# Fitting a nanobody to the helices of a LysR-type domain

The site poses a problem of mixed chemistry: lysine and arginine side chains lie among valines and leucines, so a binder must cover greasy surface without stranding a positive charge. Much of it is helical, leaving few backbone groups free for hydrogen bonds. The target is an HTH lysR-type domain-containing protein from Pararhodobacter oceanensis.

Target sequence: MNDAQRDYDIARLRTFVAIVKTGDLQAAAEQLKTSHAQVSVRLRSLEDHWGVELFKRTPSGMILTAAGAALLPKARAILAESNPNPIRKRHDPGG

Starting nanobody: QVQLQESGGGLVQAGGSLRVSCAASGRTSSIAATAWFRQAPGKEREFLAAMYRSGTTEYGDSVRGRFTISRDYAKNSVDLQLDGLRPEDTAVYYCAALRPDRYGLREEDFAYWGQGTQVTVSS

Backbone model:
């Protein structure tokens, strides 16, 4: 798996978890510092990949389906292993 | 920026029930999840349950079916109902708040902690 594919997979999982945390696509977008449209695209992409709906939209917000509830602990485990450190380790012995 | 205060601990007989509450103040809109942990003397802090801002809940394996996490909107608190208590449930119970930029439920992912409330279960 190349770095671009891994970064995209992580972005989709972060988006999924952000929706779980906030219950709302717009709030998830604000948390992720991205657009509502991008959140929607990432969610649809993830649902297409799994072939299932992960959320139901209700008047009170986004609610996990059974498939979404099954994904949540896996998503968190993957994201915990994807430590944002090292962002980069640049060491310039300048002297 | 967020302050958490547990309450509701005390002494209870085995088989009894107790409700502990976690009241939050300050920038509470920044809390992504409120979780309950416990720590018995000489043991590691153990995850019990979490309530996400969305209302989604998760439970630790050791307490599934006996403890129930809920939100009290009037008190702006996240409560843990402790049923079927046993002497081994004796511990300090802590609430903790997860920041929006965290995605895990490990102890280190929680930025704010209460001081704890003691629950003692006598036989």
């Amino acid at each position: 798996m190349n770095d671009a594919q891994r970064d995209y997979d992580i972005a989709r999982l972060r988006t999924f978890v952000a929706i779980v945390k906030t219950g709302d696509l717009q709030a998830a977008a604000e948390q992720l510092k991205t657009s509502h449209a991008q959140v929607s695209v990432r969610l649809r992409s993830l649902e297409d990949h799994w072939g299932v709906e992960l959320f139901k939209r209700t008047p009170s917000g986004m609610i996990l389906t059974a498939a979404g509830a099954a994904l949540l602990p896996k998503a968190r485990a993957i994201l915990a292993e994807s430590n944002p450190n090292p962002i980069r380790k640049r060491h310039d012995p300048g002297g | 920026q967020v302050q958490l205060q547990e309450s509701g601990g005390g002494l209870v007989q085995a088989g009894g029930s107790l409700r502990v509450s976690c009241a939050a103040s300050g920038r509470t809109s920044s809390i992504a999840a409120t979780a309950w942990f416990r720590q018995a003397p000489g043991k590691e802090r153990e995850f019990l349950a979490a309530m996400y801002r969305s209302g989604t809940t998760e439970y630790g394996d050791s307490v599934r079916g006996r403890f129930t996490i809920s939100r009290d909107y009037a008190k702006n608190s996240v409560d843990l109902q402790l049923d079927g208590l046993r002497p081994e449930d004796t511990a300090v119970y802590y609430c903790a708040a997860l920041r929006p930029d965290r995605y895990g439920l490990r102890e280190e992912d929680f930025a704010y902690w209460g001081q704890g409330t003691q629950v003692t279960v006598s036989s």

All structures and outcomes here are computed from models of the interface, and none is measured. Numbering runs sequentially along each chain, without an antibody scheme. Each mutant of the nanobody is built on the running best and compared with it.

## Around the target's Arg76 and Leu64

Tyr52→Ser, in CDR2, is computed to be unfavorable and is dropped. The tyrosine lies against the target's Val20 and Lys21 and hydrogen-bonds to its Arg76. Serine is probably too short to span that surface, though the mutant cannot be placed reliably enough to tell.

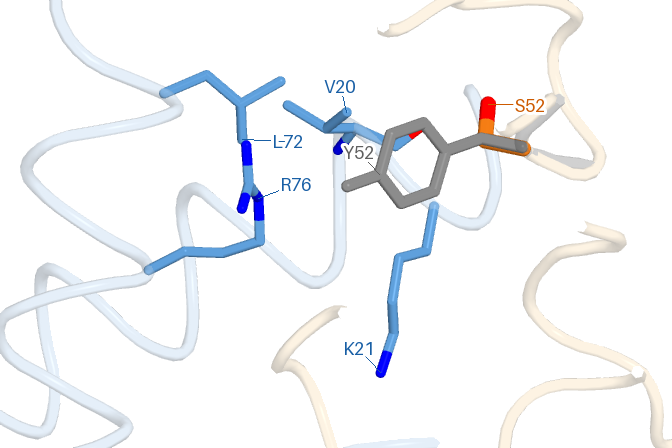
Tyr52→Ser overlaid on the earlier pose near target Val20, Lys21 and Arg76, with the old side chain gray, the new orange and target residues blue. These views use one predicted model apiece and draw its polar contacts as dashes; the text goes by what most predictions agree on, which may be fewer bonds.

With Leu105→Tyr in CDR3, the nanobody is predicted to bind more tightly, and this becomes the running best. Both side chains rest on target Arg76, but an aromatic face plausibly suits its flat, charged guanidinium better. The binder's Tyr103 also trades target Arg14 for Arg76 and Ala80.

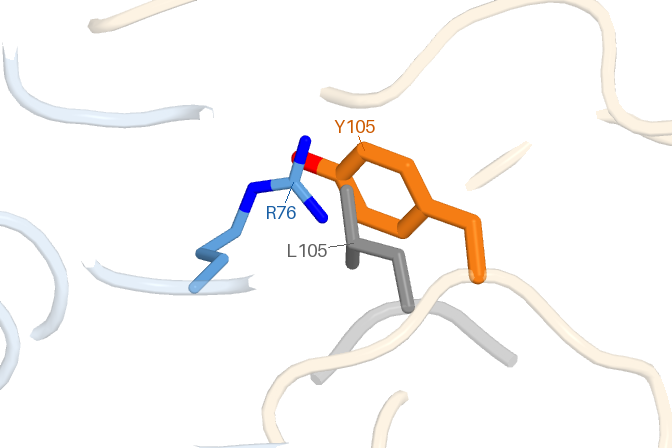
Leu105→Tyr beside target Arg76.

Thr56→Ala, in CDR2, is computed to be strongly favorable and is kept. Alanine gives up threonine's contact with target Val20 but retains Leu64. Meanwhile, the binder's Ser54 gains a backbone hydrogen bond to Val20, its Glu58 reaches Pro73, and its Tyr105 hydrogen-bonds to Arg76. Removing a branched side chain may let the loop settle closer.

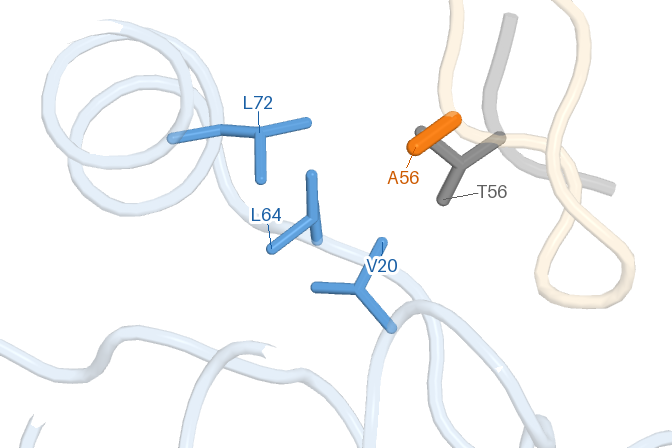
Thr56→Ala with target Val20, Leu64 and Leu72.

## CDR3 and CDR1 along the helices

Together, Asp101→Gly and Tyr103→Pro are predicted to bind far more weakly, and both are discarded. Asp101 has no stable partner, whereas Tyr103 covers the target's Val17, Lys21, Arg76, Leu79 and Ala80. Losing that ring is the likelier cause, but either mutation could reshape CDR3, and the mutant has no trustworthy pose.

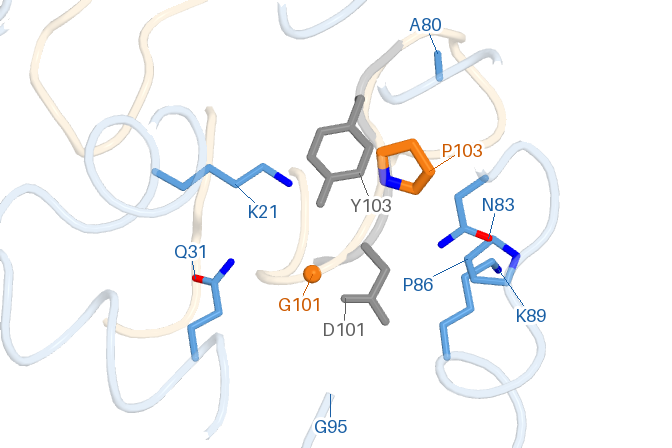
Asp101→Gly and Tyr103→Pro overlaid on the earlier pose, near target Lys21, Gln31 and Ala80.

The combination of Ala32→Tyr, Arg102→His and Tyr105→Phe is computed to be favorable, and all three carry forward. In CDR1, Tyr32 extends alanine's contact with target Lys21 to Thr22. His102 preserves the backbone hydrogen bond to Lys21 while shedding positive charge near a basic surface. Phe105 stays against Arg76 without tyrosine's hydrogen bond. The gain cannot be assigned to any one of them.

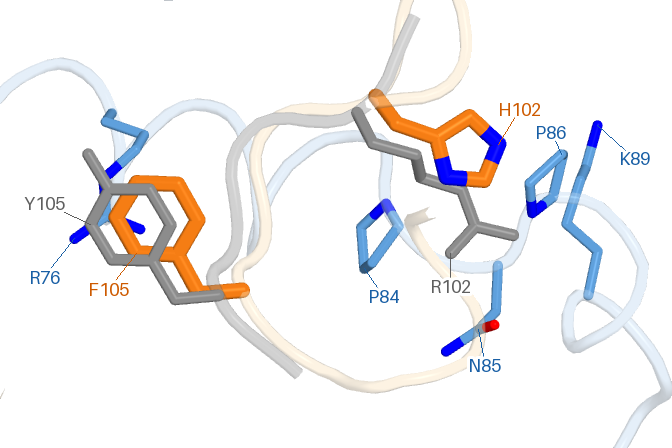
Arg102→His and Tyr105→Phe near target Arg76, Pro84 and Asn85.

Tyr32→Leu, Leu98→Ser and Phe105→Trp leave predicted binding essentially unchanged and are not adopted. Leu32 holds target Lys21 and exchanges Thr22 for Gln31, Ser98 loses leucine's glancing touch on Lys21, and Trp105 still covers Arg76. CDR2 gains backbone bonds but loses some packing, so the effects may cancel.

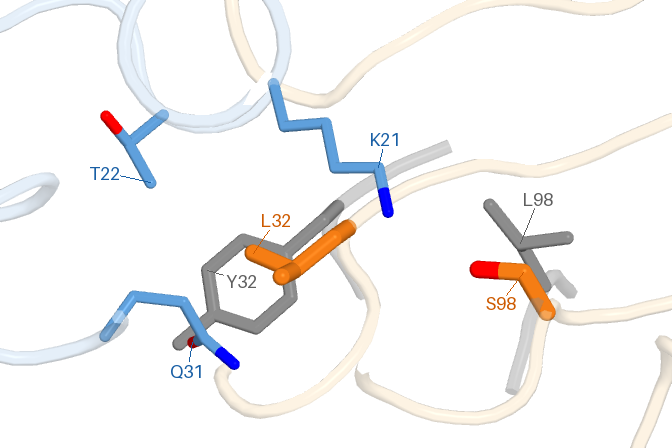
Tyr32→Leu and Leu98→Ser with target Lys21, Thr22 and Gln31.

Glu107→Pro is computed to be neutral, and the running best stands. Neither residue engages the target steadily, and this stretch of CDR3 apparently tolerates proline's rigidity.

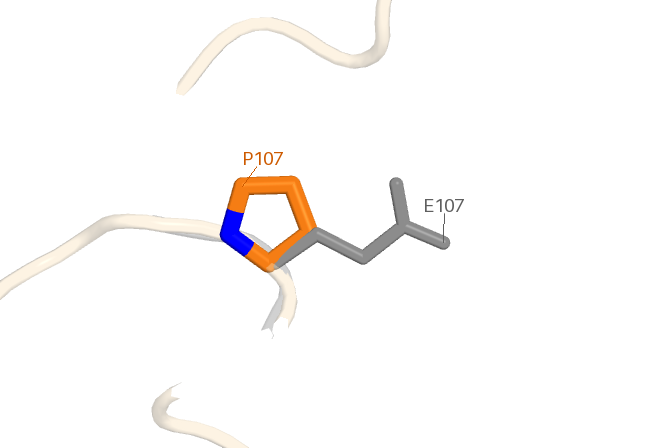
Glu107→Pro, with no target residue close enough to be drawn.

## The helix end at the target's Val20 and Lys21

Arg53→Gly, in CDR2, makes no appreciable difference to predicted binding and is not kept. Arginine's packing against target Thr22 gives way to a backbone-to-backbone hydrogen bond with Lys21, seemingly an even trade.

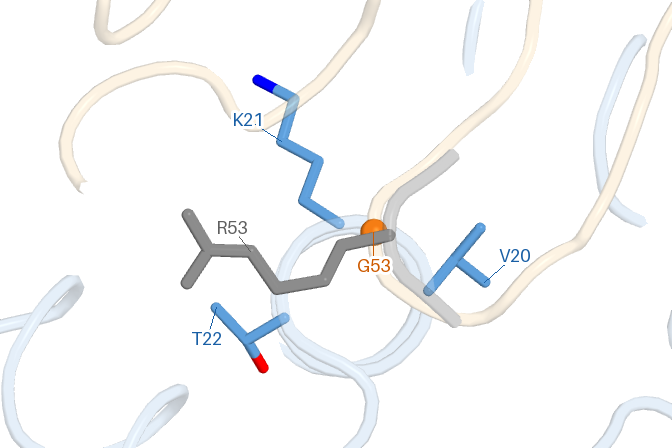
Arg53→Gly beside target Val20, Lys21 and Thr22.

When Ala33→Val accompanies Arg53→Gly, the mutant is predicted to bind more tightly and becomes the running best. Gly53 makes the same backbone bond, while Val33 in CDR1 reaches target Lys21, which alanine does not hold. Since the glycine alone is neutral, the gain points to valine, at least in this pairing, perhaps through packing along the lysine's hydrocarbon stem.

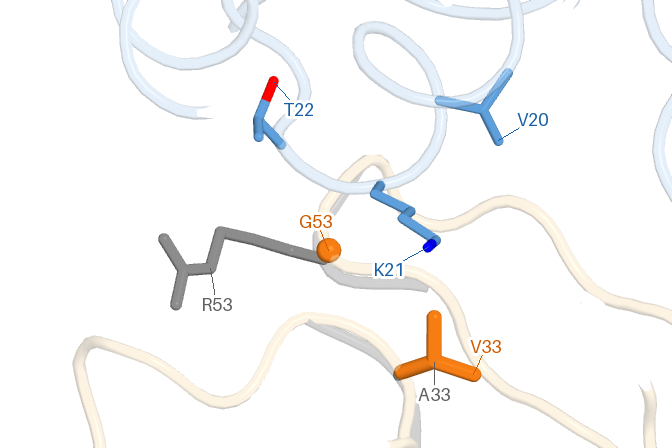
Ala33→Val and Arg53→Gly around target Val20, Lys21 and Thr22.

For Ser54→Asn the computed effect is negligible, so serine stays. Both residues pack against target Val20 and bond to it backbone to backbone. Serine's additional hydrogen bond to the Val20 backbone is replaced by asparagine's to the backbone of target Met62, apparently an equivalent exchange.

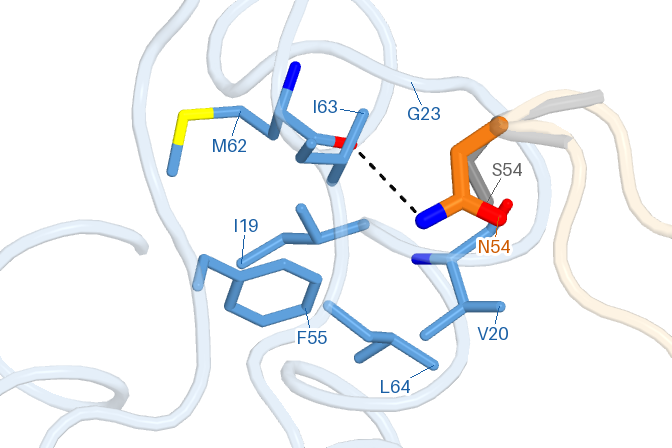
Ser54→Asn among target Val20, Gly23, Met62 and Leu64.

## Across the Lys21 and Arg76 flanks

A mutant carrying Gly53→Phe, Glu58→Phe and Gly104→Tyr is computed to be strongly unfavorable and is set aside. It removes the salt bridge from Glu58 to target Arg76, along with an acid that fits against Leu72 and Pro73. It also puts rings in place of glycines lying close to the target's Lys21 and Ala80. Lost charge pairing and crowding are both plausible, but no dependable pose emerges to distinguish them.

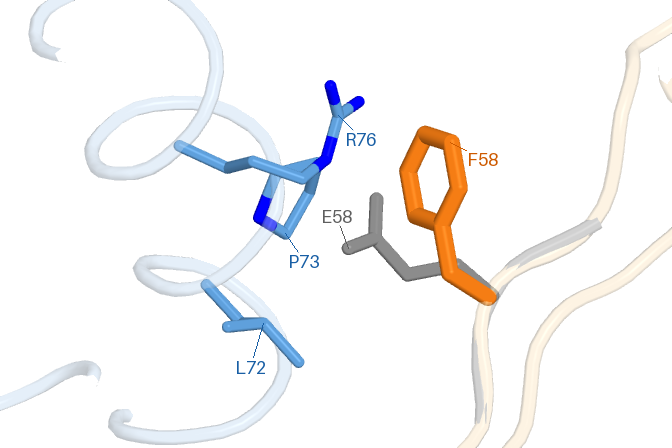
Glu58→Phe overlaid on the earlier pose, beside target Leu72, Pro73 and Arg76.

Much weaker binding is predicted for Gly53→Phe with Phe105→Asn, and neither is retained. Phe53 touches target Thr22 but loses the backbone bond to Lys21, while Asn105 swaps packing on Arg76 for a hydrogen bond. The binder also loses Val33's contact with Lys21, Ser54's backbone-to-backbone bond with Val20 and Tyr103's contact with Ala80. Both flanks seem to loosen, and either mutation could be responsible.

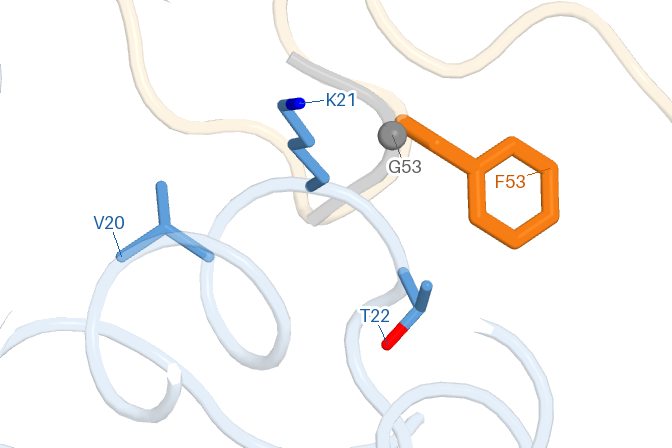
Gly53→Phe beside target Val20, Lys21 and Thr22.

## Side chains facing the helices

Tyr32→Phe is computed to be neutral, leaving tyrosine in place. Either ring contacts the target's Lys21, Thr22 and Gln31, suggesting that the hydroxyl adds little.

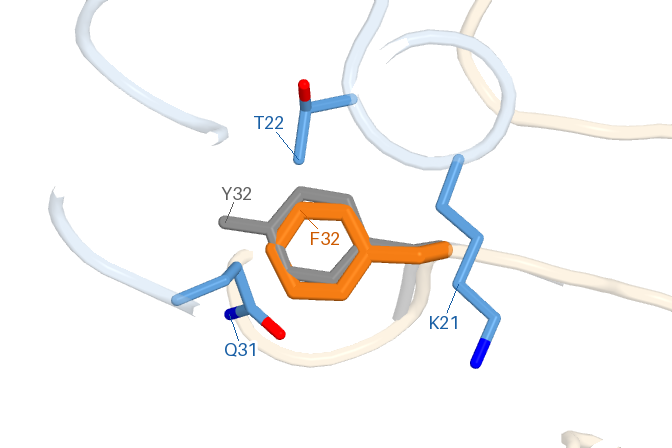
Tyr32→Phe against target Lys21, Thr22 and Gln31.

With Tyr103→Phe, predicted binding is about the same and the running best is unchanged. Phenylalanine keeps the target's Val17, Leu79 and Ala80 and the backbone hydrogen bond to Arg76. Its packing shifts from Arg76 to Arg14, which also forms a salt bridge with the binder's Asp101. The ring seems to matter more than the hydroxyl on this largely nonpolar patch.

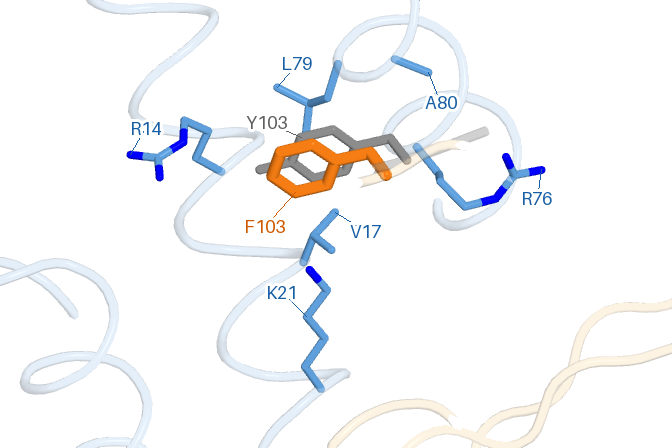
Tyr103→Phe among target Arg14, Val17, Arg76, Leu79 and Ala80.

Asp101→Ser has no clear computed effect and is not carried forward. Aspartate only grazes target Lys21, and serine only brushes Lys21 and Asn83, so the charge probably contributes little.

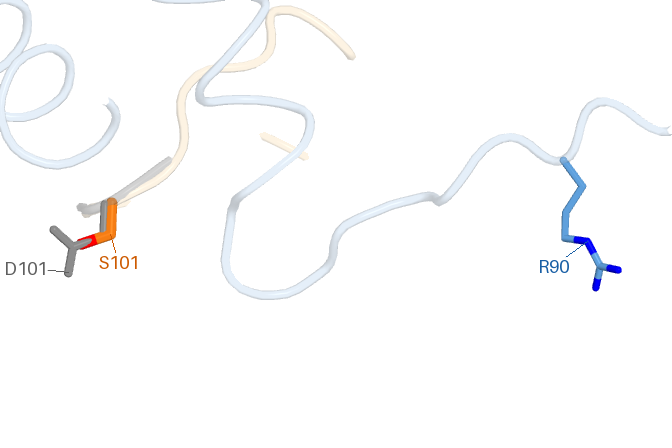
Asp101→Ser near target Arg90.

Combining Ser54→Pro, Tyr103→Asn and Gly104→Ser gives a mutant predicted to bind far more weakly, which is rejected. Proline, lacking both a backbone NH and a hydroxyl, still touches target Val20 but loses serine's hydrogen bonds to it. Asn103 gains a hydrogen bond to Lys21 yet gives up packing on Val17, Arg76 and Ala80. Ser104 remains as marginal as glycine. The losses at binder positions 54 and 103 are likely causes, though neither is isolated.

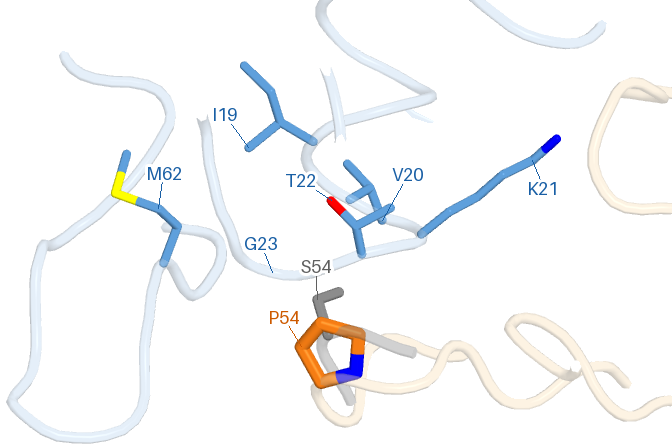
Ser54→Pro near target Val20, Lys21 and Gly23.

## What the target wants

The best design overall carries Ala32→Tyr, Ala33→Val, Arg53→Gly, Thr56→Ala, Arg102→His and Leu105→Phe. It is predicted to bind far more tightly than the starting nanobody, with a confidently modelled interface.

Its sequence: QVQLQESGGGLVQAGGSLRVSCAASGRTSSIYVTAWFRQAPGKEREFLAAMYGSGATEYGDSVRGRFTISRDYAKNSVDLQLDGLRPEDTAVYYCAALRPDHYGFREEDFAYWGQGTQVTVSS

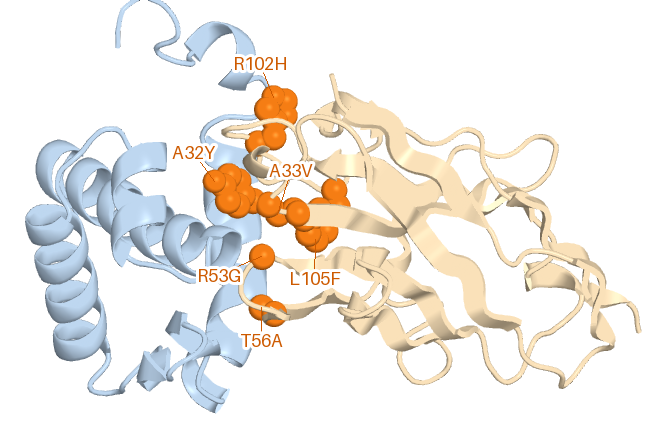
The whole complex, with the target pale blue, the nanobody pale orange and side chains that differ from the start as orange spheres.

The predictions favor surrounding the target's Lys21 and Arg76 while covering the nonpolar surface between them. On the Lys21 side, that means the binder's Tyr52, valine at 33 and a sizeable hydrophobic residue at 32, with backbone hydrogen bonds from positions 53 and 102. Position 54 suits serine or asparagine, which can bond to the target's backbone, and position 56 prefers a small alanine against target Leu64.

On the Arg76 side, the models favor an aromatic ring at binder position 105, with Glu58 supplying the countercharge. Position 103 takes tyrosine or phenylalanine over the target's Val17, Leu79 and Ala80, while 101 and 107 offer little in the substitutions tried.

Avoid shrinking Tyr52 to serine. On the less certain evidence of combined mutations, the predictions also disfavor proline at 54 or 103, asparagine in place of the rings at 103 or 105, and aromatic residues at 53, 58 or 104.